User: How does this antibody Fv sit on its target, an ATP-dependent zinc protease domain-containing protein?

Target: MFKKKTAGLVEPITLINGKNQITVLGKFDTGAQRTSIDKTLFEKLKLKSIGEVEVKNIHGTSKRPLAELVLIIKGKRLAARVNVADRSLRKFKVLIGRSTIFNNFIVDITKSHNSPLVGDLNESLRNWGKR

Starting design: VH: QVQLVQSGAEVKKPGASVKVSCKAFGYTLTDFSIHWVRQAPGQGLEWVGWIFPIEGFAFYAQKFQGRVTMTRDTSISTAYMELSRLRSDDTAVYYCARPSYEPPGFAIWGQGTMVTVSS VL: DIQMTQSPSSVSASVGDRVTIACRASESVDLDLNWYQQRPGKAPQLLIYAASSLHSGVPSRFSGSGSGTDFTLTINSLQPEDFATYYCQQQFPVPFTFGGGTKLEIK

Co-folded model of the target and the binder:
């Protein structure tokens, strides 16, 4: 039987394309349908586009390149199909959507991940609680 | 011309293993994932798994986990699927397939390899 | 795993007819739905990707629609070469599952 792992809202994400490998913090977002990565990660990993998809968000509709790659999240190796977006102004360069969460993770919004880079998320959650 | 060419038909006894090859032509094997799909006689299509030939990492449908191994040899532009502990219900045509630059669906298929498992 | 259910399992039709084939996913697959045509003894061929986009070289009499869980393939004005089996496939999460197929037979 295959167990789902529990993940917090922010986790270290290792992105792999052959010998090219990058680890960054990524945000789990159950409101997002497809996993997305920043265009600079696409370029640094030397990924290939396999087409474009239309992506809707609160700001409208855009066309985004689609790519395939391998992810490692909480020690679990995954194959993923991801959008490529301009996330240059976003805190997290990787957004883990339902396409990757399904069958792989249970998302626990109360957990801090066990990386030293998670402290800012915990503070943000505490500030949201005061609203 | 982009093409996937598979090895020839195989007849196996229950309990044996089979290794099907899929040779890529007209493109660099490591540029795209290779998927394996099977079809039992008179039945529908079943996804077996995929391999990323650049790393050699393979990912399998749970039904085949523990019995299937997907590998590749980039020096001869060839992907492989090996299925072990064969049963009669493993009798099927086995296809390799890959996506294209546009579209993301499986635009390119091998011709299929018939694997017959009989006592 | 996401189950893909096609209906009908078979349909008889005449050249010139309009045929509609349905595909339902057990969970939302967004727009990540492909359609394939398979002629007897041949590998499947991609018709439609991303629910509604025609693959290069596919005649305009083929169309796809839908999103989420409910999808439709429509063939307008059937031609003799259209008598084949049709499969939907989701590519949202792994494993990438196929529908059971719809066999389109000449009446």

Advisor: All structures and outcomes here are computed predictions, not measurements. Numbering runs sequentially along each chain.

Heavy-chain W50, F52, F57 and F59 in CDR-H2 cover target strands around V70 and A79, while CDR-H3 lies against target I50 and G51. Light-chain D32 forms a salt bridge with target R34, and light-chain F92 and P93 sit by target R98, S99 and F102.

User: In the first round, is the heavy-chain Y101E variant a stronger binder?

Advisor: Yes, it is predicted to be stronger, and becomes the incumbent, the best design so far. This CDR-H3 position keeps its backbone hydrogen bond to target G51 but stops packing against K48. Glutamate may suit the lysine's neighbourhood, though no salt bridge appears.

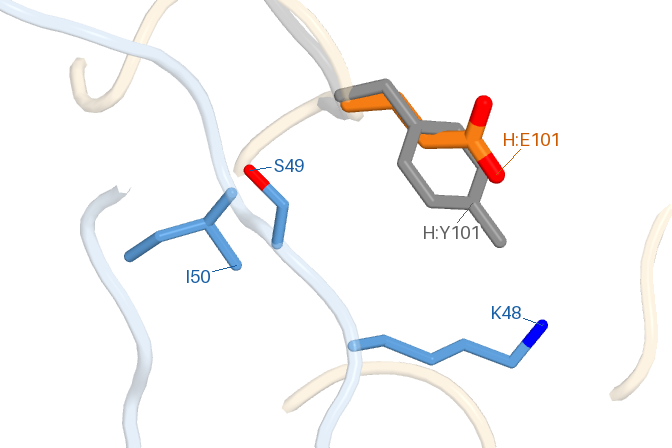
Heavy-chain Y101E near target K48, S49 and I50, with the old side chain gray, the new orange and the target blue. The close-ups each come from a single predicted structure, whose polar contacts are dashed; a bond that most other predictions lack is treated as absent in the text.

User: Does light-chain P93Y hurt binding?

Advisor: Yes, it hurts predicted binding badly. The CDR-L3 proline rests on target F102. Tyrosine also reaches S99, but the pose shifts and light-chain F92 loses target R98, suggesting the ring is too bulky here.

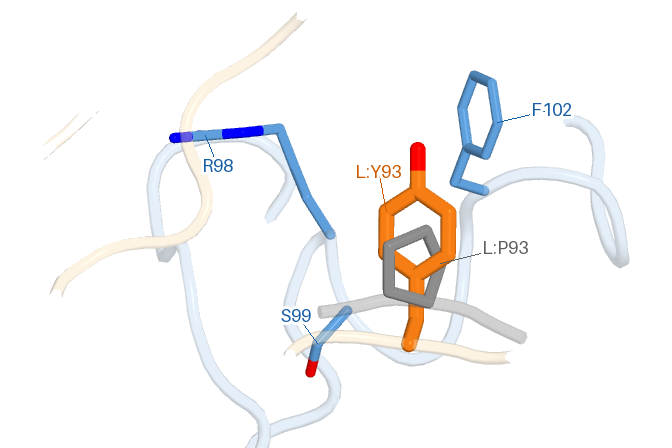
Light-chain P93Y with target R98, S99 and F102.

User: Does light-chain V94P give better affinity than the incumbent has?

Advisor: Yes, better predicted affinity, so it carries forward. Valine's backbone hydrogen bond to target N103 gives way to glancing contacts with A79, S99 and N103. Proline may help by stiffening CDR-L3.

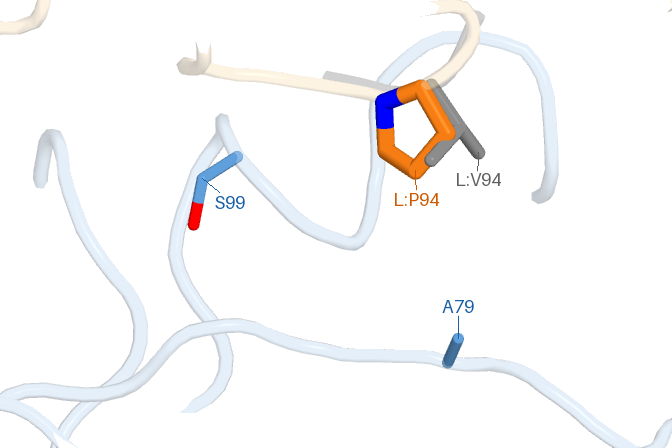
Light-chain V94P with target A79 and S99.

User: Is the light-chain Q91M variant a stronger binder?

Advisor: No, it is expected to bind about as well, and glutamine stays. Both CDR-L3 side chains lie against target R81, and the variant's added backbone hydrogen bond to it brings no evident gain.

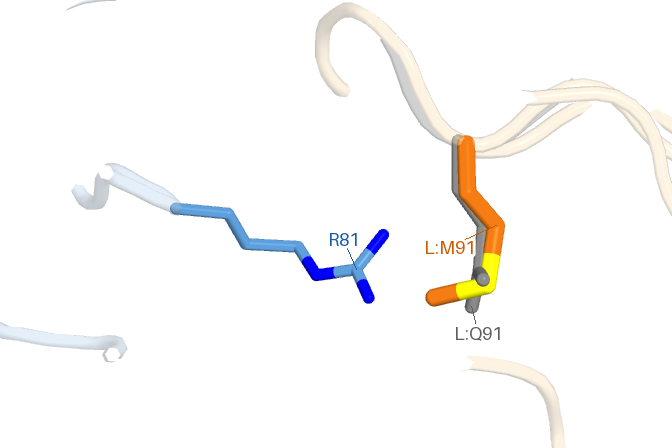
Light-chain Q91M beside target R81.

User: Does heavy-chain D31S hurt binding?

Advisor: No, modelled binding is essentially unchanged, and the incumbent stands. Either residue in CDR-H1 leans on target K48, so the negative charge seems dispensable.

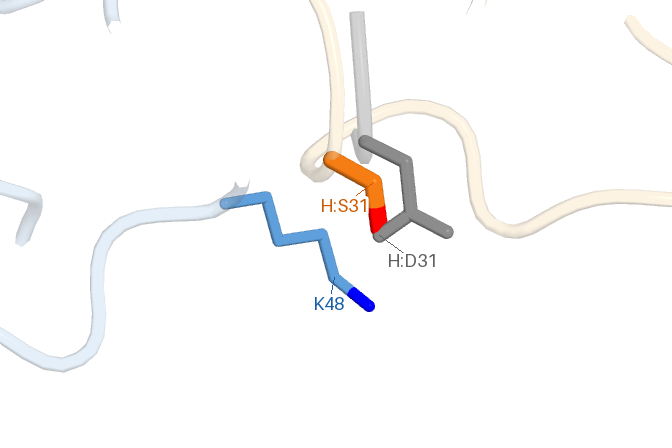
Heavy-chain D31S beside target K48.

User: Does heavy-chain F57P improve on the incumbent's affinity?

Advisor: No, predicted affinity is far poorer. Phenylalanine covers target V70 and R77, whereas the variant cannot be placed reliably. Proline removes the aromatic surface and may distort CDR-H2.

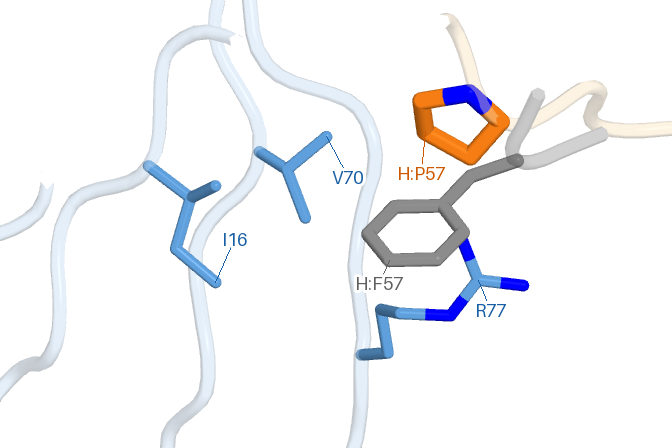
Heavy-chain F57P with target I16, V70 and R77.

User: Is the heavy-chain F59M variant a stronger binder?

Advisor: No, it is predicted to be much weaker. The ring spans target V70, R77, L78 and A79, and with methionine the binding arrangement is uncertain. A flexible hydrophobic chain apparently substitutes poorly for a flat ring on these strands.

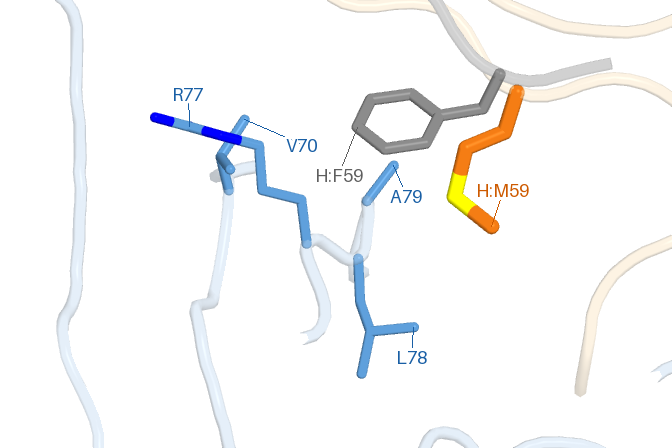
Heavy-chain F59M with target V70, R77, L78 and A79.

User: Does light-chain D32I hurt binding?

Advisor: Yes, computed binding suffers severely. Isoleucine cannot make the CDR-L1 salt bridge to target R34, and no dependable pose emerges. Depriving that arginine of its partner is a likely cause.

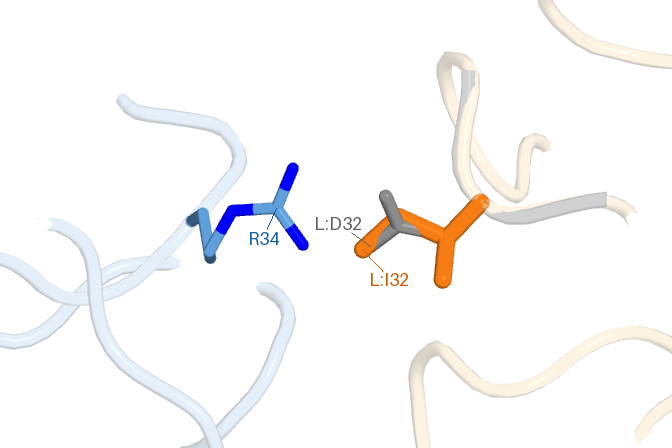
Light-chain D32I, laid onto the earlier design's pose, beside target R34.

User: Does heavy-chain P104F give better affinity than the incumbent has?

Advisor: No, far poorer predicted affinity. The compact CDR-H3 proline sits against target L66, while the variant's placement is unresolved. Phenylalanine may crowd the site or change the loop's shape.

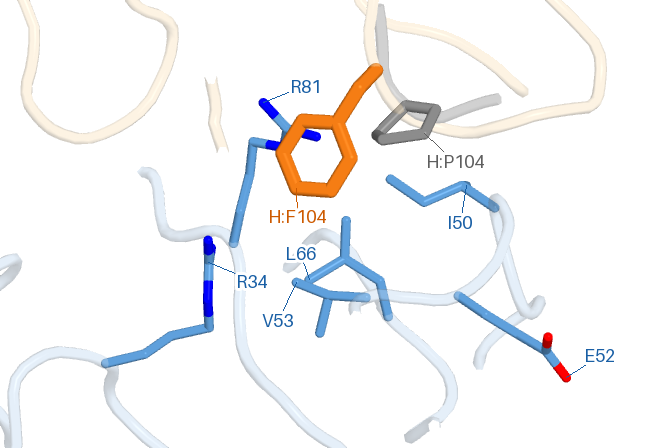
Heavy-chain P104F among target residues including I50, L66 and R81.

User: Is the heavy-chain E101L variant a stronger binder?

Advisor: No, it is modelled as far weaker. The backbone bond to target G51 survives, and heavy-chain D31 even gains a salt bridge to target K48, so contacts do not explain the drop. Glutamate outranks both tyrosine and leucine, which suggests a preference for charge or high polarity.

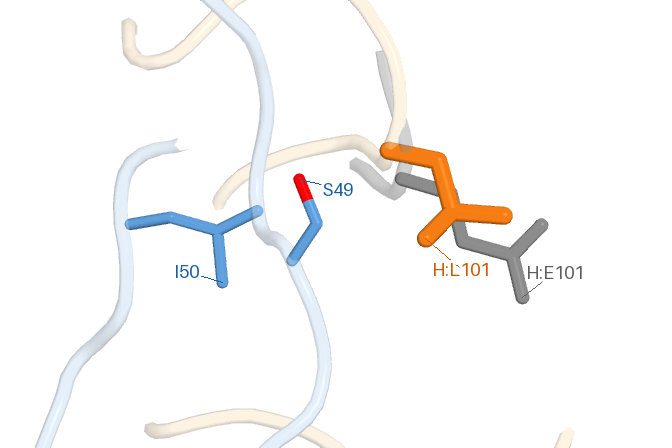
Heavy-chain E101L near target S49 and I50.

User: Does heavy-chain W50I hurt binding?

Advisor: Yes, predicted binding falls sharply. In the incumbent, tryptophan meets target A79 and R81; with isoleucine there is no trustworthy arrangement to inspect. The smaller, branched side chain probably cannot fill the same space.

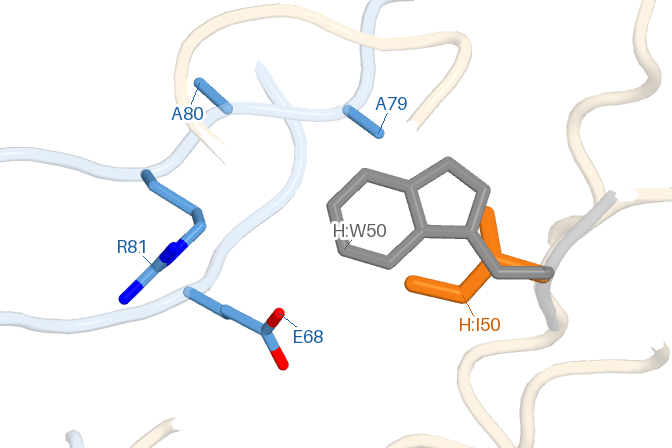
Heavy-chain W50I with target E68, A79, A80 and R81.

User: Does heavy-chain E55H improve on the incumbent's affinity?

Advisor: No, computed affinity is about equal, so glutamate remains. It touches target I16 and G18 from CDR-H2 and hydrogen-bonds to the G18 backbone. Histidine lacks that bond but meets N17, G18 and V70, plausibly an even trade.

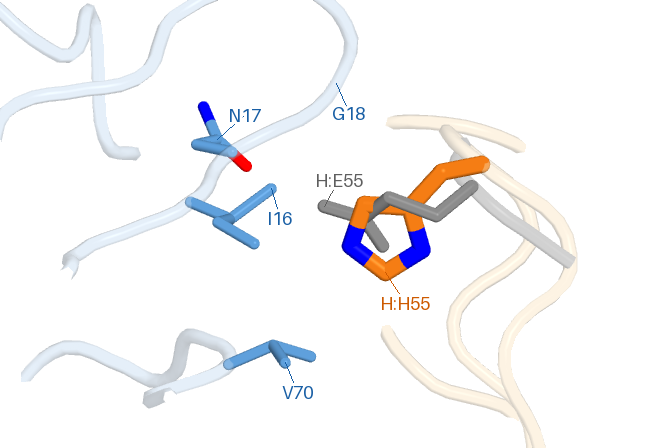
Heavy-chain E55H with target I16, N17, G18 and V70.

User: Is the light-chain Q91S variant a stronger binder?

Advisor: No, it is predicted to be weaker. Serine only grazes target R81, against which glutamine and methionine both pack. Reach therefore seems to matter more here than polarity.

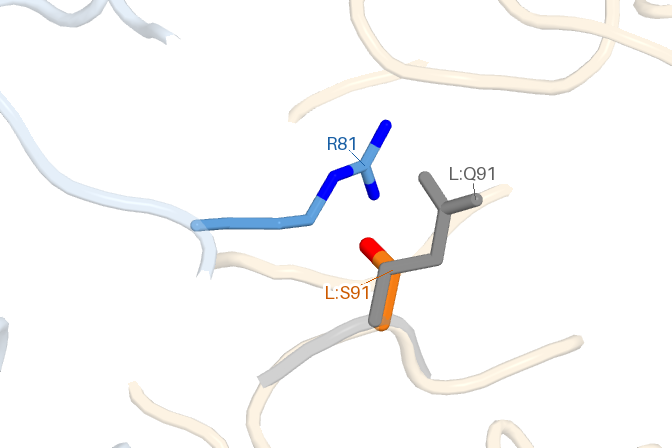
Light-chain Q91S beside target R81.

User: Does heavy-chain P103V hurt binding?

Advisor: No, it helps predicted binding greatly, and this round supplies a new incumbent. Proline just brushes target I50, and valine brushes I50 and G51, too little change to explain the gain. Removing proline's backbone constraint may let CDR-H3 settle better along that strand.

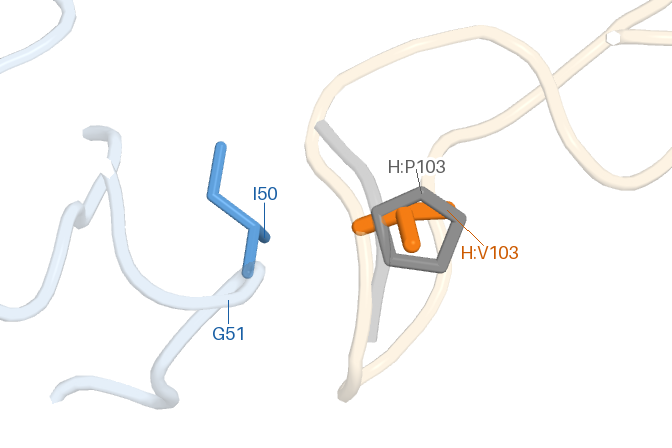
Heavy-chain P103V with target I50 and G51.

User: Does heavy-chain F59N give better affinity than this incumbent has?

Advisor: No, poorer predicted affinity. Asparagine exchanges the ring's broad packing for a hydrogen bond to the target A79 backbone. Heavy-chain W50 and F57 pick up nearby contacts, but apparently too little to compensate.

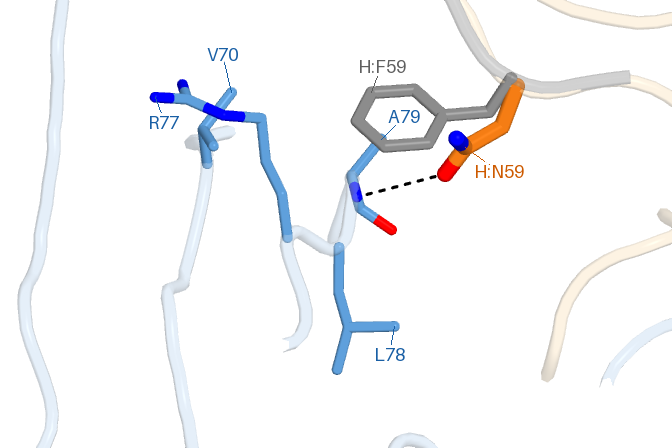
Heavy-chain F59N with target V70, R77, L78 and A79.

User: With valine now next door, is the heavy-chain P104F variant a stronger binder?

Advisor: No, it is again predicted to be far weaker. Here proline contacts target I50 and L66, with a backbone hydrogen bond to R81. Phenylalanine meets V53, L66 and R81, and its backbone bonds to I50 instead. Contacts remain plentiful, so proline's shape may be what matters.

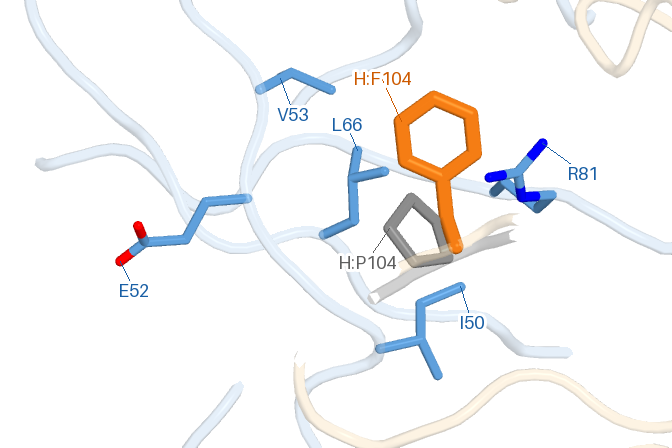
Heavy-chain P104F with target I50, E52, V53, L66 and R81.

User: Does light-chain Y49R hurt binding?

Advisor: Yes, it hurts modelled binding. This framework tyrosine skims target E52. Arginine makes no lasting target contact despite its complementary charge, and heavy-chain P104 loses its packing on target I50. The tyrosine may help by supporting CDR-H3.

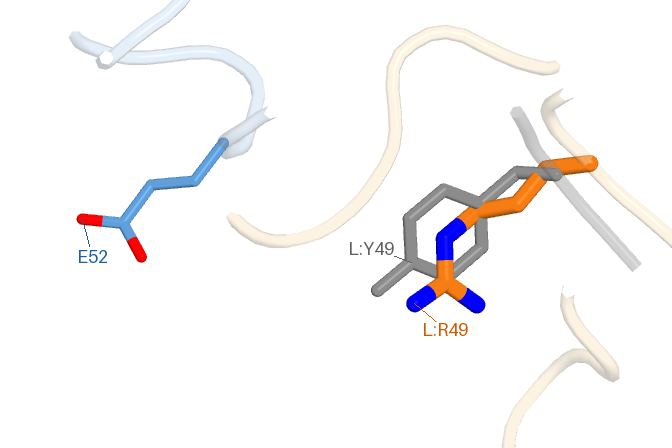
Light-chain Y49R near target E52.

User: Which design ranks best overall?

Advisor: The one combining the heavy-chain replacements Y101E and P103V with light-chain V94P. Its predicted binding is far better than the start's, and its interface is modelled with confidence.

Final design: VH: QVQLVQSGAEVKKPGASVKVSCKAFGYTLTDFSIHWVRQAPGQGLEWVGWIFPIEGFAFYAQKFQGRVTMTRDTSISTAYMELSRLRSDDTAVYYCARPSEEVPGFAIWGQGTMVTVSS VL: DIQMTQSPSSVSASVGDRVTIACRASESVDLDLNWYQQRPGKAPQLLIYAASSLHSGVPSRFSGSGSGTDFTLTINSLQPEDFATYYCQQQFPPPFTFGGGTKLEIK

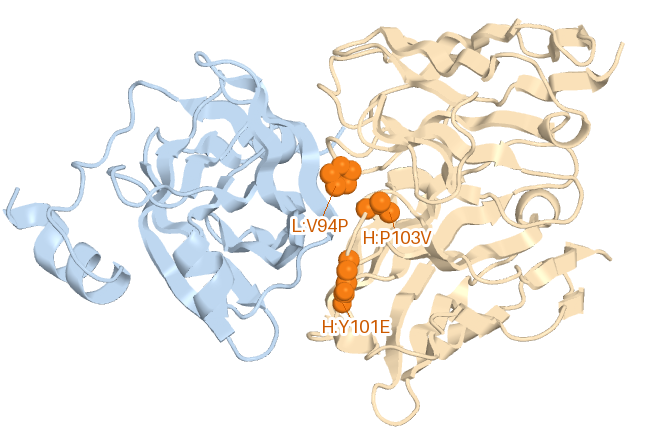
The final complex, with the target pale blue, the binder pale orange and side chains that differ from the start as orange spheres.

User: What does this target want from a binder?

Advisor: The predictions favor aromatic rings at heavy-chain 50, 57 and 59, over the target strands bearing V70 and A79. Heavy-chain F52 shares that patch, though no replacement tests it. In heavy-chain CDR-H3, along target I50 and G51, they favor glutamate at 101, valine at 103 and proline at 104. Among light-chain positions, they favor aspartate at 32 for target R34, a side chain at 91 long enough to pack on target R81, prolines at 93 and 94, and tyrosine at 49. Heavy-chain 31 and 55 tolerate the alternatives tried.

They disfavor removing the CDR-H2 rings or the salt bridge to target R34, placing leucine at heavy-chain 101, and putting bulky aromatics at heavy-chain 104 or light-chain 93. Proline needs judging site by site, and even residues that scarcely meet the target can shift predicted binding substantially.